# Reading a minibinder's interface with an ABM domain protein

The target, an ABM domain-containing protein from Anaerolineae: MIVGTMDPRNATTREDRLMIVVQGDFTIKPGKRDEAIAAMTKVAKATQQEAGCIRYNFYADLEDPNRFIVYEEWESQAHLDAHLASDNPPPHMVEFRKANENIRESADVHFMTAERIQR

The starting binder, a 68-residue minibinder: SDPLLERARRLIRQIEQAGSEEEREALAYKLAHAIFRIQPRDPEAARALREEALRRFPDNAVALNPLF

In silico complex, binder last:
């Protein structure tokens, strides 16, 4: 995995230190949980190999078995745009979208910029 | 004359005119991406376009609000 971090002392602007964070809070149709986990596992493994992907994983809610989040960190907007590439999407995203069409119920997706606090 | 807004509106017309469900679904993902790019610079326009798209194309709701 390539970790995209920048030394703050070498940054010319605040934007040079920022990554893109995506969080999607979503639900799965009843009875589709095993199918959803299989599809999510496959797409996450493939997405983690994309250029500029710092993190990409799904996590289950502890109380609602049909509720999940996806959490993503990308080095830049350009890397995220390539991942979303509506004109030429990566094959694993095409496969995931097709599977997800009959699995996913609701979604609430947030986009943020962030920087890691230097320790 | 915002090119991103013009693209989003063109995509809406293309979804209305699409000849197959596969074509409609692909265009819906393109529209969602375009709206995502509008959001940082004009969040009110992005919200309005998203609401309009969901109202007009309820069968494509998953594509119009994708997991990224």
């Amino acid at each position: 995995m390539i970790v995209g971090t920048m030394d703050p002392r070498n940054a010319t602007t605040r934007e040079d230190r920022l990554m893109i964070v995506v969080q999607g809070d979503f639900t799965i149709k009843p009875g589709k949980r095993d199918e959803a986990i299989a599809a999510m596992t496959k797409v996450a493994k493939a997405t983690q190999q994309e250029a500029g992907c710092i993190r990409y994983n799904f996590y289950a809610d502890l109380e609602d078995p049909n509720r999940f989040i996806v959490y993503e960190e990308w080095e830049s907007q350009a890397h995220l745009d390539a991942h979303l590439a509506s004109d030429n999407p990566p094959p694993h995203m095409v496969e995931f979208r097709k599977a997800n069409e009959n699995i996913r119920e609701s979604a609430d997706v947030h986009f943020m910029t962030a920087e890691r606090i230097q320790r | 004359s915002d090119p991103l807004l013009e693209r989003a509106r063109r995509l809406i017309r293309q979804i209305e005119q699409a000849g197959s469900e596969e074509e409609r679904e692909a265009l819906a993902y393109k529209l969602a991406h375009a709206i995502f790019r509008i959001q940082p610079r004009d969040p009110e326009a992005a919200r309005a376009l998203r609401e309009e798209a969901l109202r007009r194309f309820p069968d494509n709701a998953v594509a119009l609000n994708p997991l990224f």

The site on the target spans helices and strands. It offers hydrophobic side chains, including Val22, Phe26, Leu80, Leu84, Phe96, Val109 and Phe111, alongside the acidic Asp81, Asp87 and Glu101 and the basic Arg97 and Arg104. The binder meets it with its second helix and its C-terminal loop.

Every structure and every effect on binding described here is computed by a predictive model, and none is measured. Each mutant is built on, and compared with, the best design so far, called the current lead.

## Glutamate 25 to arginine, phenylalanine 68 to valine

What happens when a charge on the second helix is reversed and the terminal side chain shrinks?

Result: Predicted affinity rises, and this mutant becomes the current lead. The binder's Glu25 sits near the like charge of target Glu101, whereas Arg25 packs against it and forms a salt bridge. Like the phenylalanine, Val68 touches target Val22, Leu84 and Phe111 and hydrogen bonds through its backbone to Tyr56 and His83, but it trades Val109 for Glu72.

Elsewhere, binder Tyr29 gains a hydrogen bond to the target's Arg97 backbone and Val62 gains packing, while His33 and Arg37 lose interactions with target Asp81. Relief of repulsion is a plausible contributor, though the two mutations cannot be credited separately.

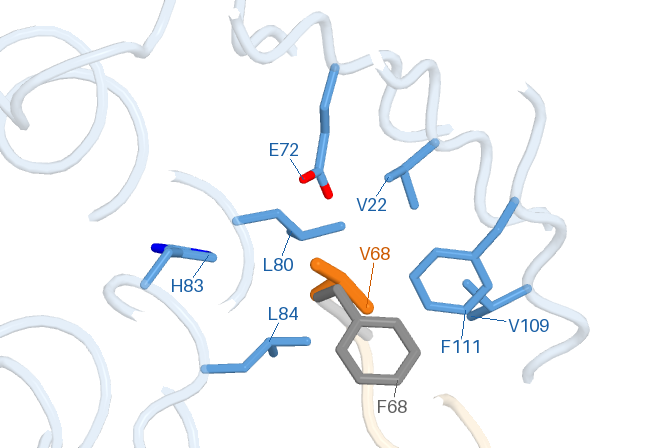
Phenylalanine 68 to valine near target Val22, Glu72, Leu84 and Phe111, with the old side chain gray, the new one orange and target residues blue. In every panel, a dashed line is a polar contact in that particular model; a bond that most other predictions lack is treated as absent in the text.

## Arginine 25 to leucine

How much does the charge at this position matter?

Result: The mutation is predicted to be neutral, and the lead keeps arginine. Leu25 still packs against target Glu101 without a salt bridge, and binder Val62 adds contact with target Arg104. The salt bridge therefore seems dispensable, at least when an uncharged side chain takes over the packing.

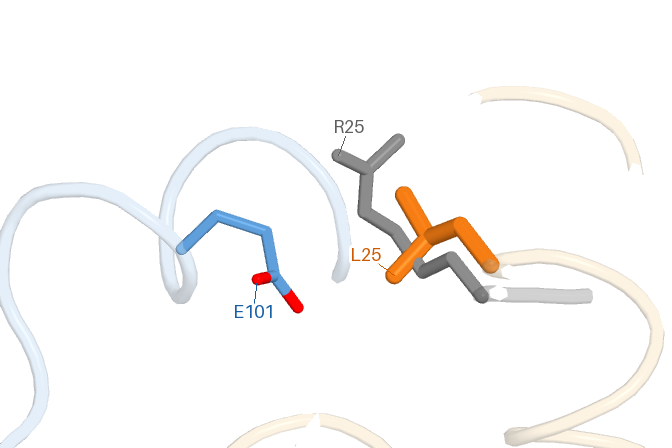
Arginine 25 to leucine beside target Glu101.

## Lysine 30 to leucine, arginine 41 to asparagine

What follows from removing two positive charges from the second helix?

Result: The pair is computed to be strongly unfavorable, and the model cannot place the binder reliably. In the lead, Lys30 lies against target Ser86 and pairs with Asp87, an ionic interaction leucine cannot make. Arg41 has no consistent target contact, which makes position 30 the likelier cause, though it is not tested alone.

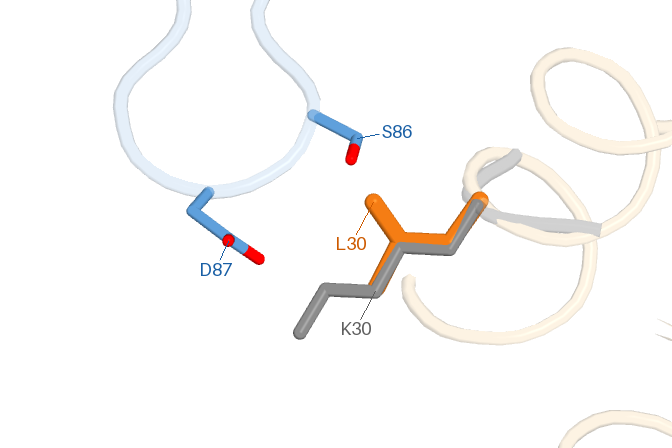
Lysine 30 to leucine, overlaid on the earlier design's pose, beside target Ser86 and Asp87.

## Valine 62 to phenylalanine, leucine 67 to histidine

How does the C-terminal loop respond to two ring-bearing side chains?

Result: Predicted affinity falls sharply, with no dependable binding pose. The lead's Val62 packs against target Asn100 and Glu101 and hydrogen bonds through its backbone to Arg104, while Leu67 rests on Phe26 and Phe96. Phenylalanine may crowd the first spot, and histidine may be too polar for the second.

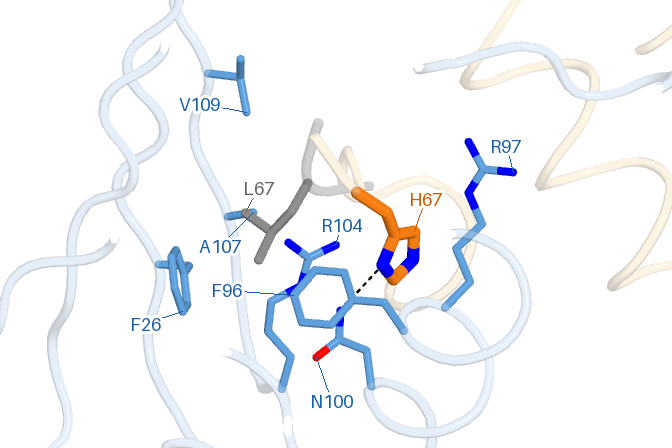
Leucine 67 to histidine among target Phe26, Phe96, Arg97 and Val109.

## Valine 62 to tryptophan

What does a larger residue at position 62 do on its own?

Result: It is predicted to be severely deleterious, leaving the binder's placement uncertain. This time the loss belongs to position 62. Valine's fit against target Asn100 and Glu101 probably leaves little room for an aromatic ring, a reading that also fits the phenylalanine mutant.

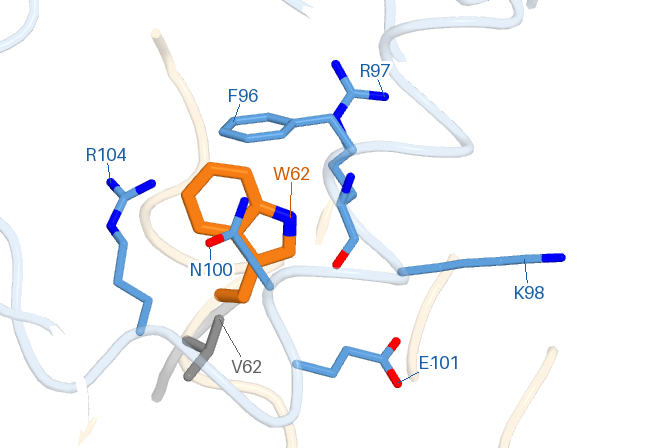
Valine 62 to tryptophan near target Arg97, Asn100, Glu101 and Arg104.

## Tyrosine 29 to lysine, phenylalanine 36 to tyrosine

What if the second helix exchanges one ring for a charge and gains a hydroxyl on another?

Result: The predicted effect is strongly negative, and no trustworthy pose emerges. The lead's Tyr29 packs on target Arg97 and hydrogen bonds to its backbone, so lysine would put a positive charge beside another. Phe36 contacts target Phe111, where tyrosine adds polarity. Either mutation could contribute.

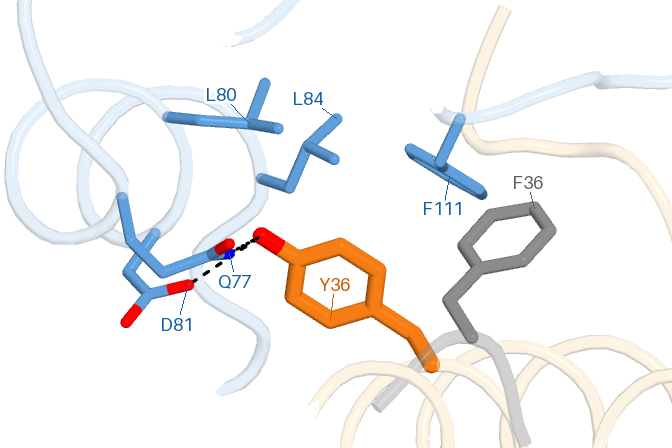
Phenylalanine 36 to tyrosine near target Gln77, Leu80, Leu84 and Phe111.

## Tyrosine 29 to phenylalanine, leucine 67 to methionine

How do two conservative substitutions fare together?

Result: They are predicted to be highly damaging, and the model settles on no clear arrangement. Phenylalanine lacks the hydroxyl that tyrosine can offer the target's Arg97 backbone. Methionine stays hydrophobic but replaces leucine's branched shape against target Phe26 and Phe96. At least one of these fine details appears to matter.

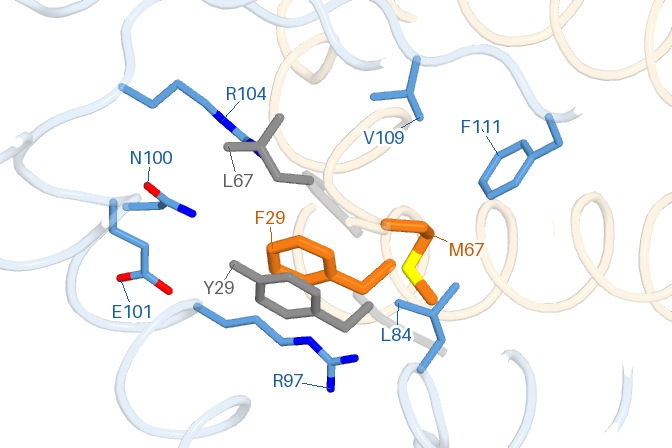
Tyrosine 29 to phenylalanine and leucine 67 to methionine, with target Leu84, Arg97, Glu101 and Val109.

## Asparagine 65 to glutamine

What does one extra methylene do in the loop?

Result: The mutation is computed to be unfavorable. Asn65 makes a backbone hydrogen bond to target Arg104, whereas Gln65 bonds to the Glu105 backbone and packs along Arg104, Ser106 and Ala107.

Binder Phe36, Pro66 and Val68 also pick up contacts, but Val62 loses its bond to target Arg104 and Leu67 leaves Phe26 and Phe96. The longer side chain seems to reseat the loop at the expense of more valuable interactions.

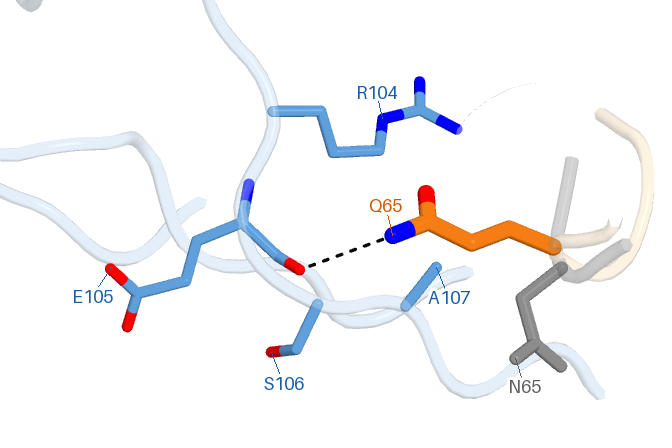
Asparagine 65 to glutamine beside target Arg104, Glu105, Ser106 and Ala107.

## Leucine 67 to lysine

How is a charged side chain received at position 67?

Result: Predicted affinity falls steeply, and the pose becomes unreliable. Leucine covers the aromatic rings of target Phe26 and Phe96, where burying lysine's charge would probably be costly. Together with the histidine and methionine mutants, each carrying a second mutation, this suggests a preference for leucine's shape and nonpolar character.

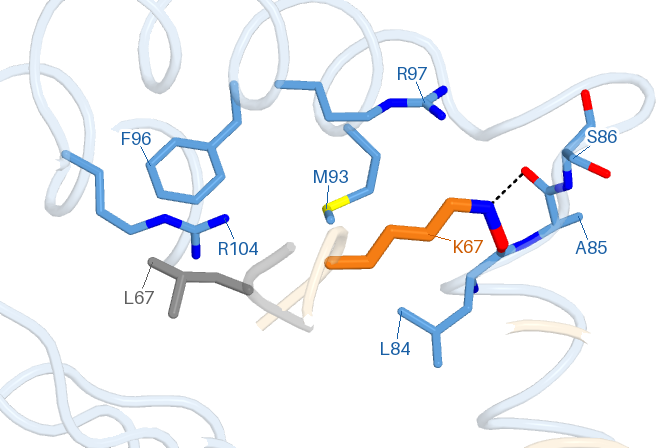
Leucine 67 to lysine near target Leu84, Met93, Phe96 and Arg97.

## Proline 66 to arginine

What comes of replacing a loop residue that only grazes the target?

Result: The change is predicted to be strongly deleterious, with no convincing docked position. Pro66's faint contacts with target Arg104 and Val109 do not explain this. Its rigid backbone may hold the loop in shape, or arginine may be repelled by the target's basic residues.

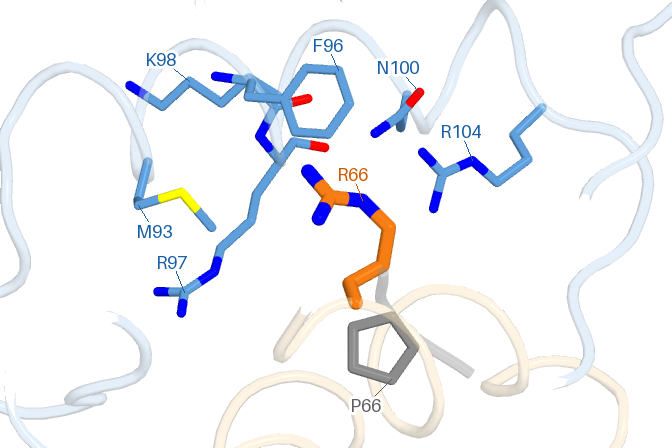
Proline 66 to arginine near target Phe96, Arg97, Lys98 and Arg104.

## Arginine 7 to methionine, arginine 41 to lysine

What is the effect of altering an arginine in each of the first two helices?

Result: Both together are predicted to be tolerated, and the lead stays unchanged. Arg7 only brushes target Ser86 and Asp87, and Met7 makes no lasting contact. Neither arginine nor lysine at 41 engages the target steadily, so there is apparently little to lose.

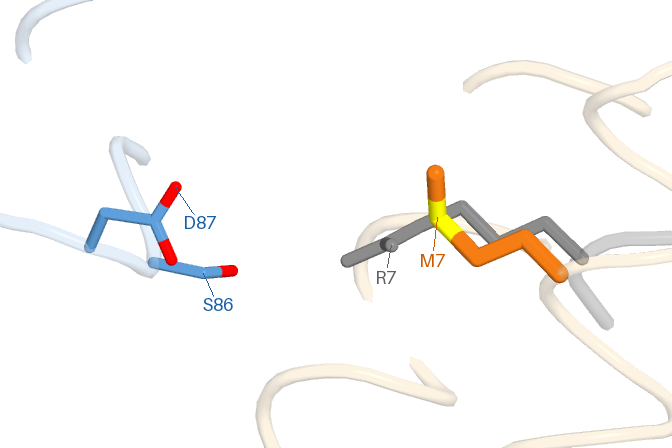
Arginine 7 to methionine, with target Ser86 and Asp87.

## Arginine 25 to glutamate, tyrosine 29 to arginine

What happens with an acid at 25 and a base at 29?

Result: The combination is computed to be very unfavorable. Neither new residue holds contact with the target, and the binder shifts. Its Lys30 leaves target Ser86 and its Val62 leaves Asn100 and Glu101, although Phe36 and Leu67 find new contacts. Repulsion could act at both positions, since Glu25 replaces the partner of target Glu101 and Arg29 replaces the partner of Arg97.

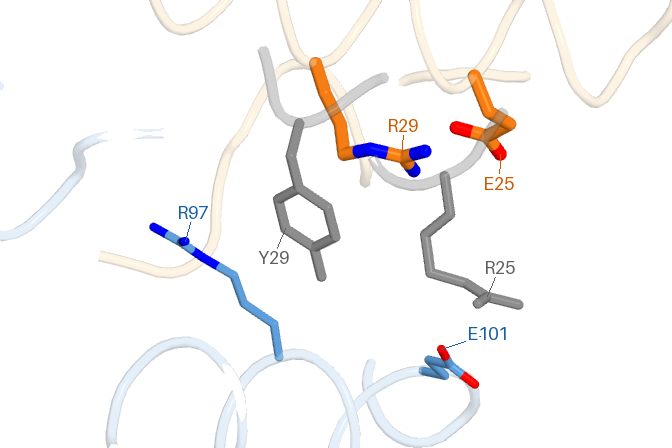
Arginine 25 to glutamate and tyrosine 29 to arginine, with target Arg97 and Glu101.

## Arginine 7 to leucine, tyrosine 29 to glutamate

What about a negative charge at 29, along with a nonpolar residue at 7?

Result: This mutant is predicted to be severely damaging, and its placement is uncertain. Glutamate might seem a natural partner for target Arg97, but it gives up tyrosine's ring and hydroxyl. Position 7 is peripheral and accepts methionine, so suspicion falls mainly on position 29, although leucine is not tested alone.

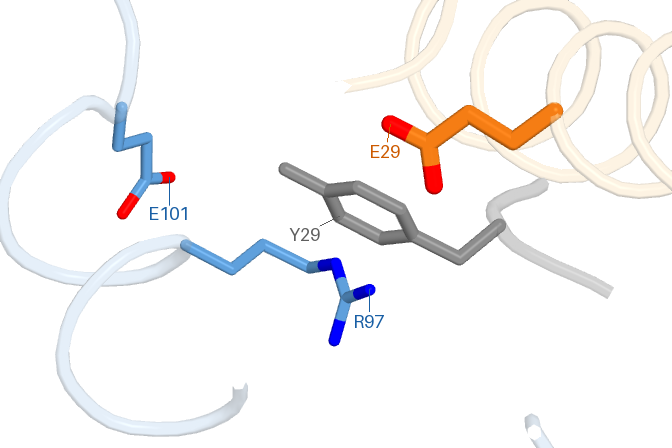
Tyrosine 29 to glutamate beside target Arg97 and Glu101.

## Arginine 25 to lysine, valine 68 to tyrosine

How does a different base at 25 combine with a phenol ring at the terminus?

Result: The predicted effect is heavily negative, with no credible pose. Lysine retains the charge that pairs with target Glu101, and even leucine is accepted there, so Tyr68 is the likelier cause. The starting phenylalanine shows that a ring can fit among target Val22, Leu84 and Phe111. Tyrosine's hydroxyl may add too much length or polarity.

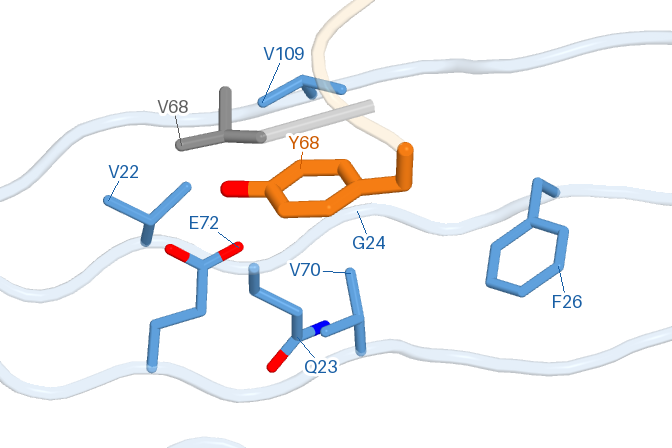
Valine 68 to tyrosine, overlaid on the earlier design's pose, near target Val22, Phe26, Val70 and Glu72.

## Proline 40 to methionine

What does a long, flexible side chain do late in the second helix?

Result: The mutation is predicted to be beneficial, and this mutant becomes the current lead. Pro40 has no stable target contact, but Met40 reaches target Leu80 and Phe111. Binder Phe36 adds packing on target Val109, while Gln39 hydrogen bonds to the Val109 backbone and touches Phe111. Methionine probably extends the hydrophobic interface, and removing proline may also let the helix settle closer.

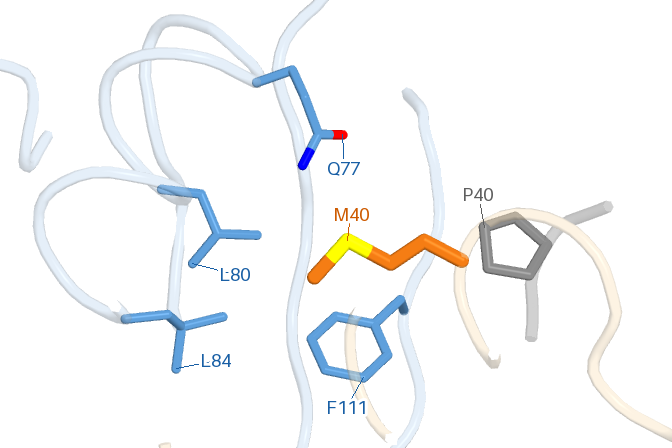
Proline 40 to methionine near target Gln77, Leu80, Leu84 and Phe111.

## Phenylalanine 36 to tyrosine, glutamine 39 to phenylalanine

What follows when position 36 gains a polar group and position 39 loses one?

Result: Predicted affinity falls. Tyr36 keeps target Phe111, leaves Val109, packs on Leu80 and Leu84, and hydrogen bonds to Gln77. Phe39 still touches Phe111 but cannot make glutamine's bond to the Val109 backbone. Binder Met40 also moves from target Leu80 to Gln77. The new contacts apparently fail to repay those lost, with neither mutation isolated.

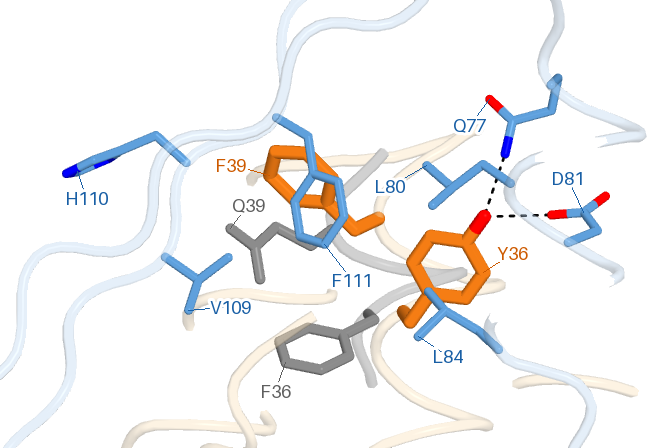
Phenylalanine 36 to tyrosine and glutamine 39 to phenylalanine, with target Gln77, Leu80, Val109 and Phe111.

## Arginine 25 to glutamate, histidine 33 to asparagine

What does an acid at 25 do alongside a smaller polar residue at 33?

Result: The pair is computed to be markedly unfavorable. Glu25 loses hold of target Glu101. His33 packs on target Leu84 and Ser86 and bonds to the Leu84 backbone, whereas Asn33 hardly reaches either. Binder Val68 gains target Val109, but Tyr29 loses its hydrogen bonds to Arg97 and Glu101, and Val62 slips off Glu101. Repulsion and shorter reach may both contribute.

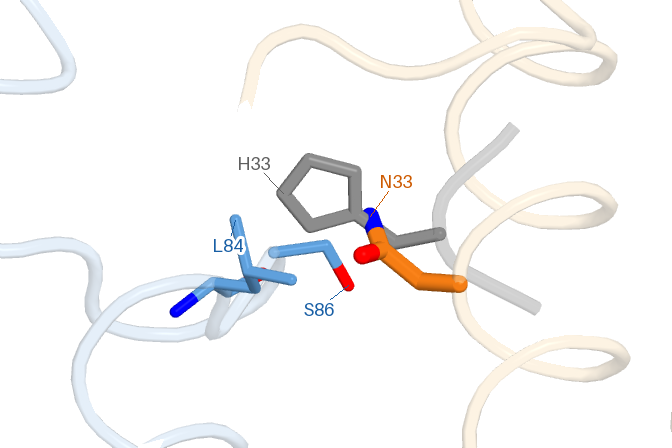
Histidine 33 to asparagine beside target Leu84 and Ser86.

## Proline 43 to arginine

What changes when a proline in the third helix is replaced?

Result: The mutation is predicted to be neutral and is not carried forward. Neither residue maintains contact with the target. Binder Lys30 loses its salt bridge to target Asp87 without evident cost, which cautions against treating that bridge as essential.

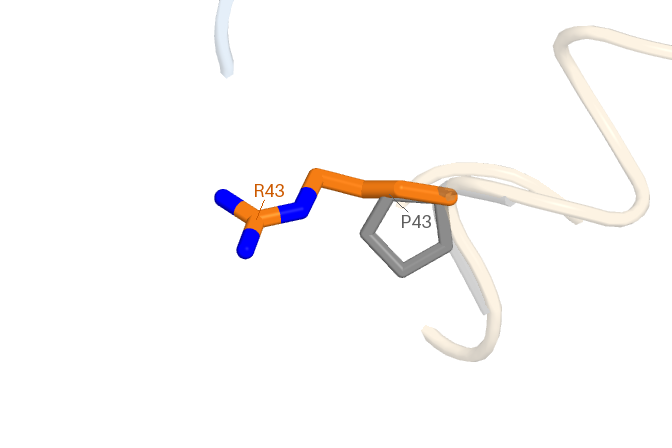
Proline 43 to arginine, with no target residue close enough to be drawn.

## What this target wants from a binder

The best design overall carries glutamate 25 to arginine, proline 40 to methionine and phenylalanine 68 to valine. It is predicted to be far more favorable than the start, with a confidently modelled interface.

Its sequence: SDPLLERARRLIRQIEQAGSEEERRALAYKLAHAIFRIQMRDPEAARALREEALRRFPDNAVALNPLV

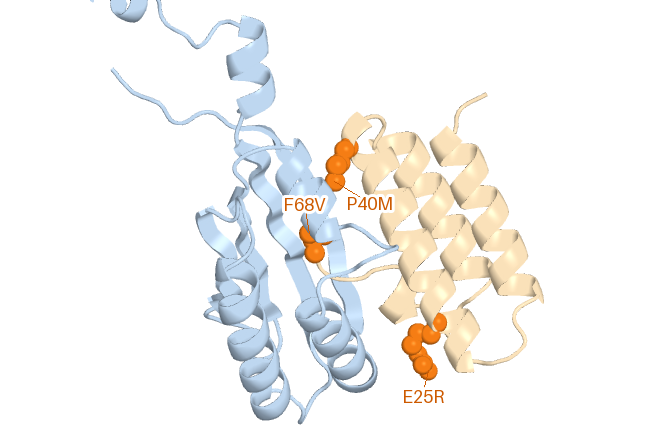
The whole final complex, with the target pale blue, the binder pale orange and side chains that differ from the start as orange spheres.

Along the binder's second helix, the predictions favor hydrophobic coverage of target Leu80, Val109 and Phe111 by Phe36 and Met40, with Gln39 bonding to the Val109 backbone. They favor arginine or leucine at 25, facing target Glu101. They also support keeping Tyr29 against Arg97, His33 against Leu84, and Lys30 near Asp87, though these are only ever changed in pairs of mutations. Arg37 pairs with target Asp81 but is untested.

In the binder's loop, the predictions favor a compact Val62, the short amide of Asn65, proline at 66, Leu67 on target Phe26 and Phe96, and a nonpolar residue such as valine at 68. They argue against aromatic bulk at 62, a longer amide at 65 and positive charge at 66 or 67. Less directly, they disfavor an acid at 25, either charge at 29 and tyrosine at 68. Positions 7, 41 and 43 accept some substitutions with no predicted gain.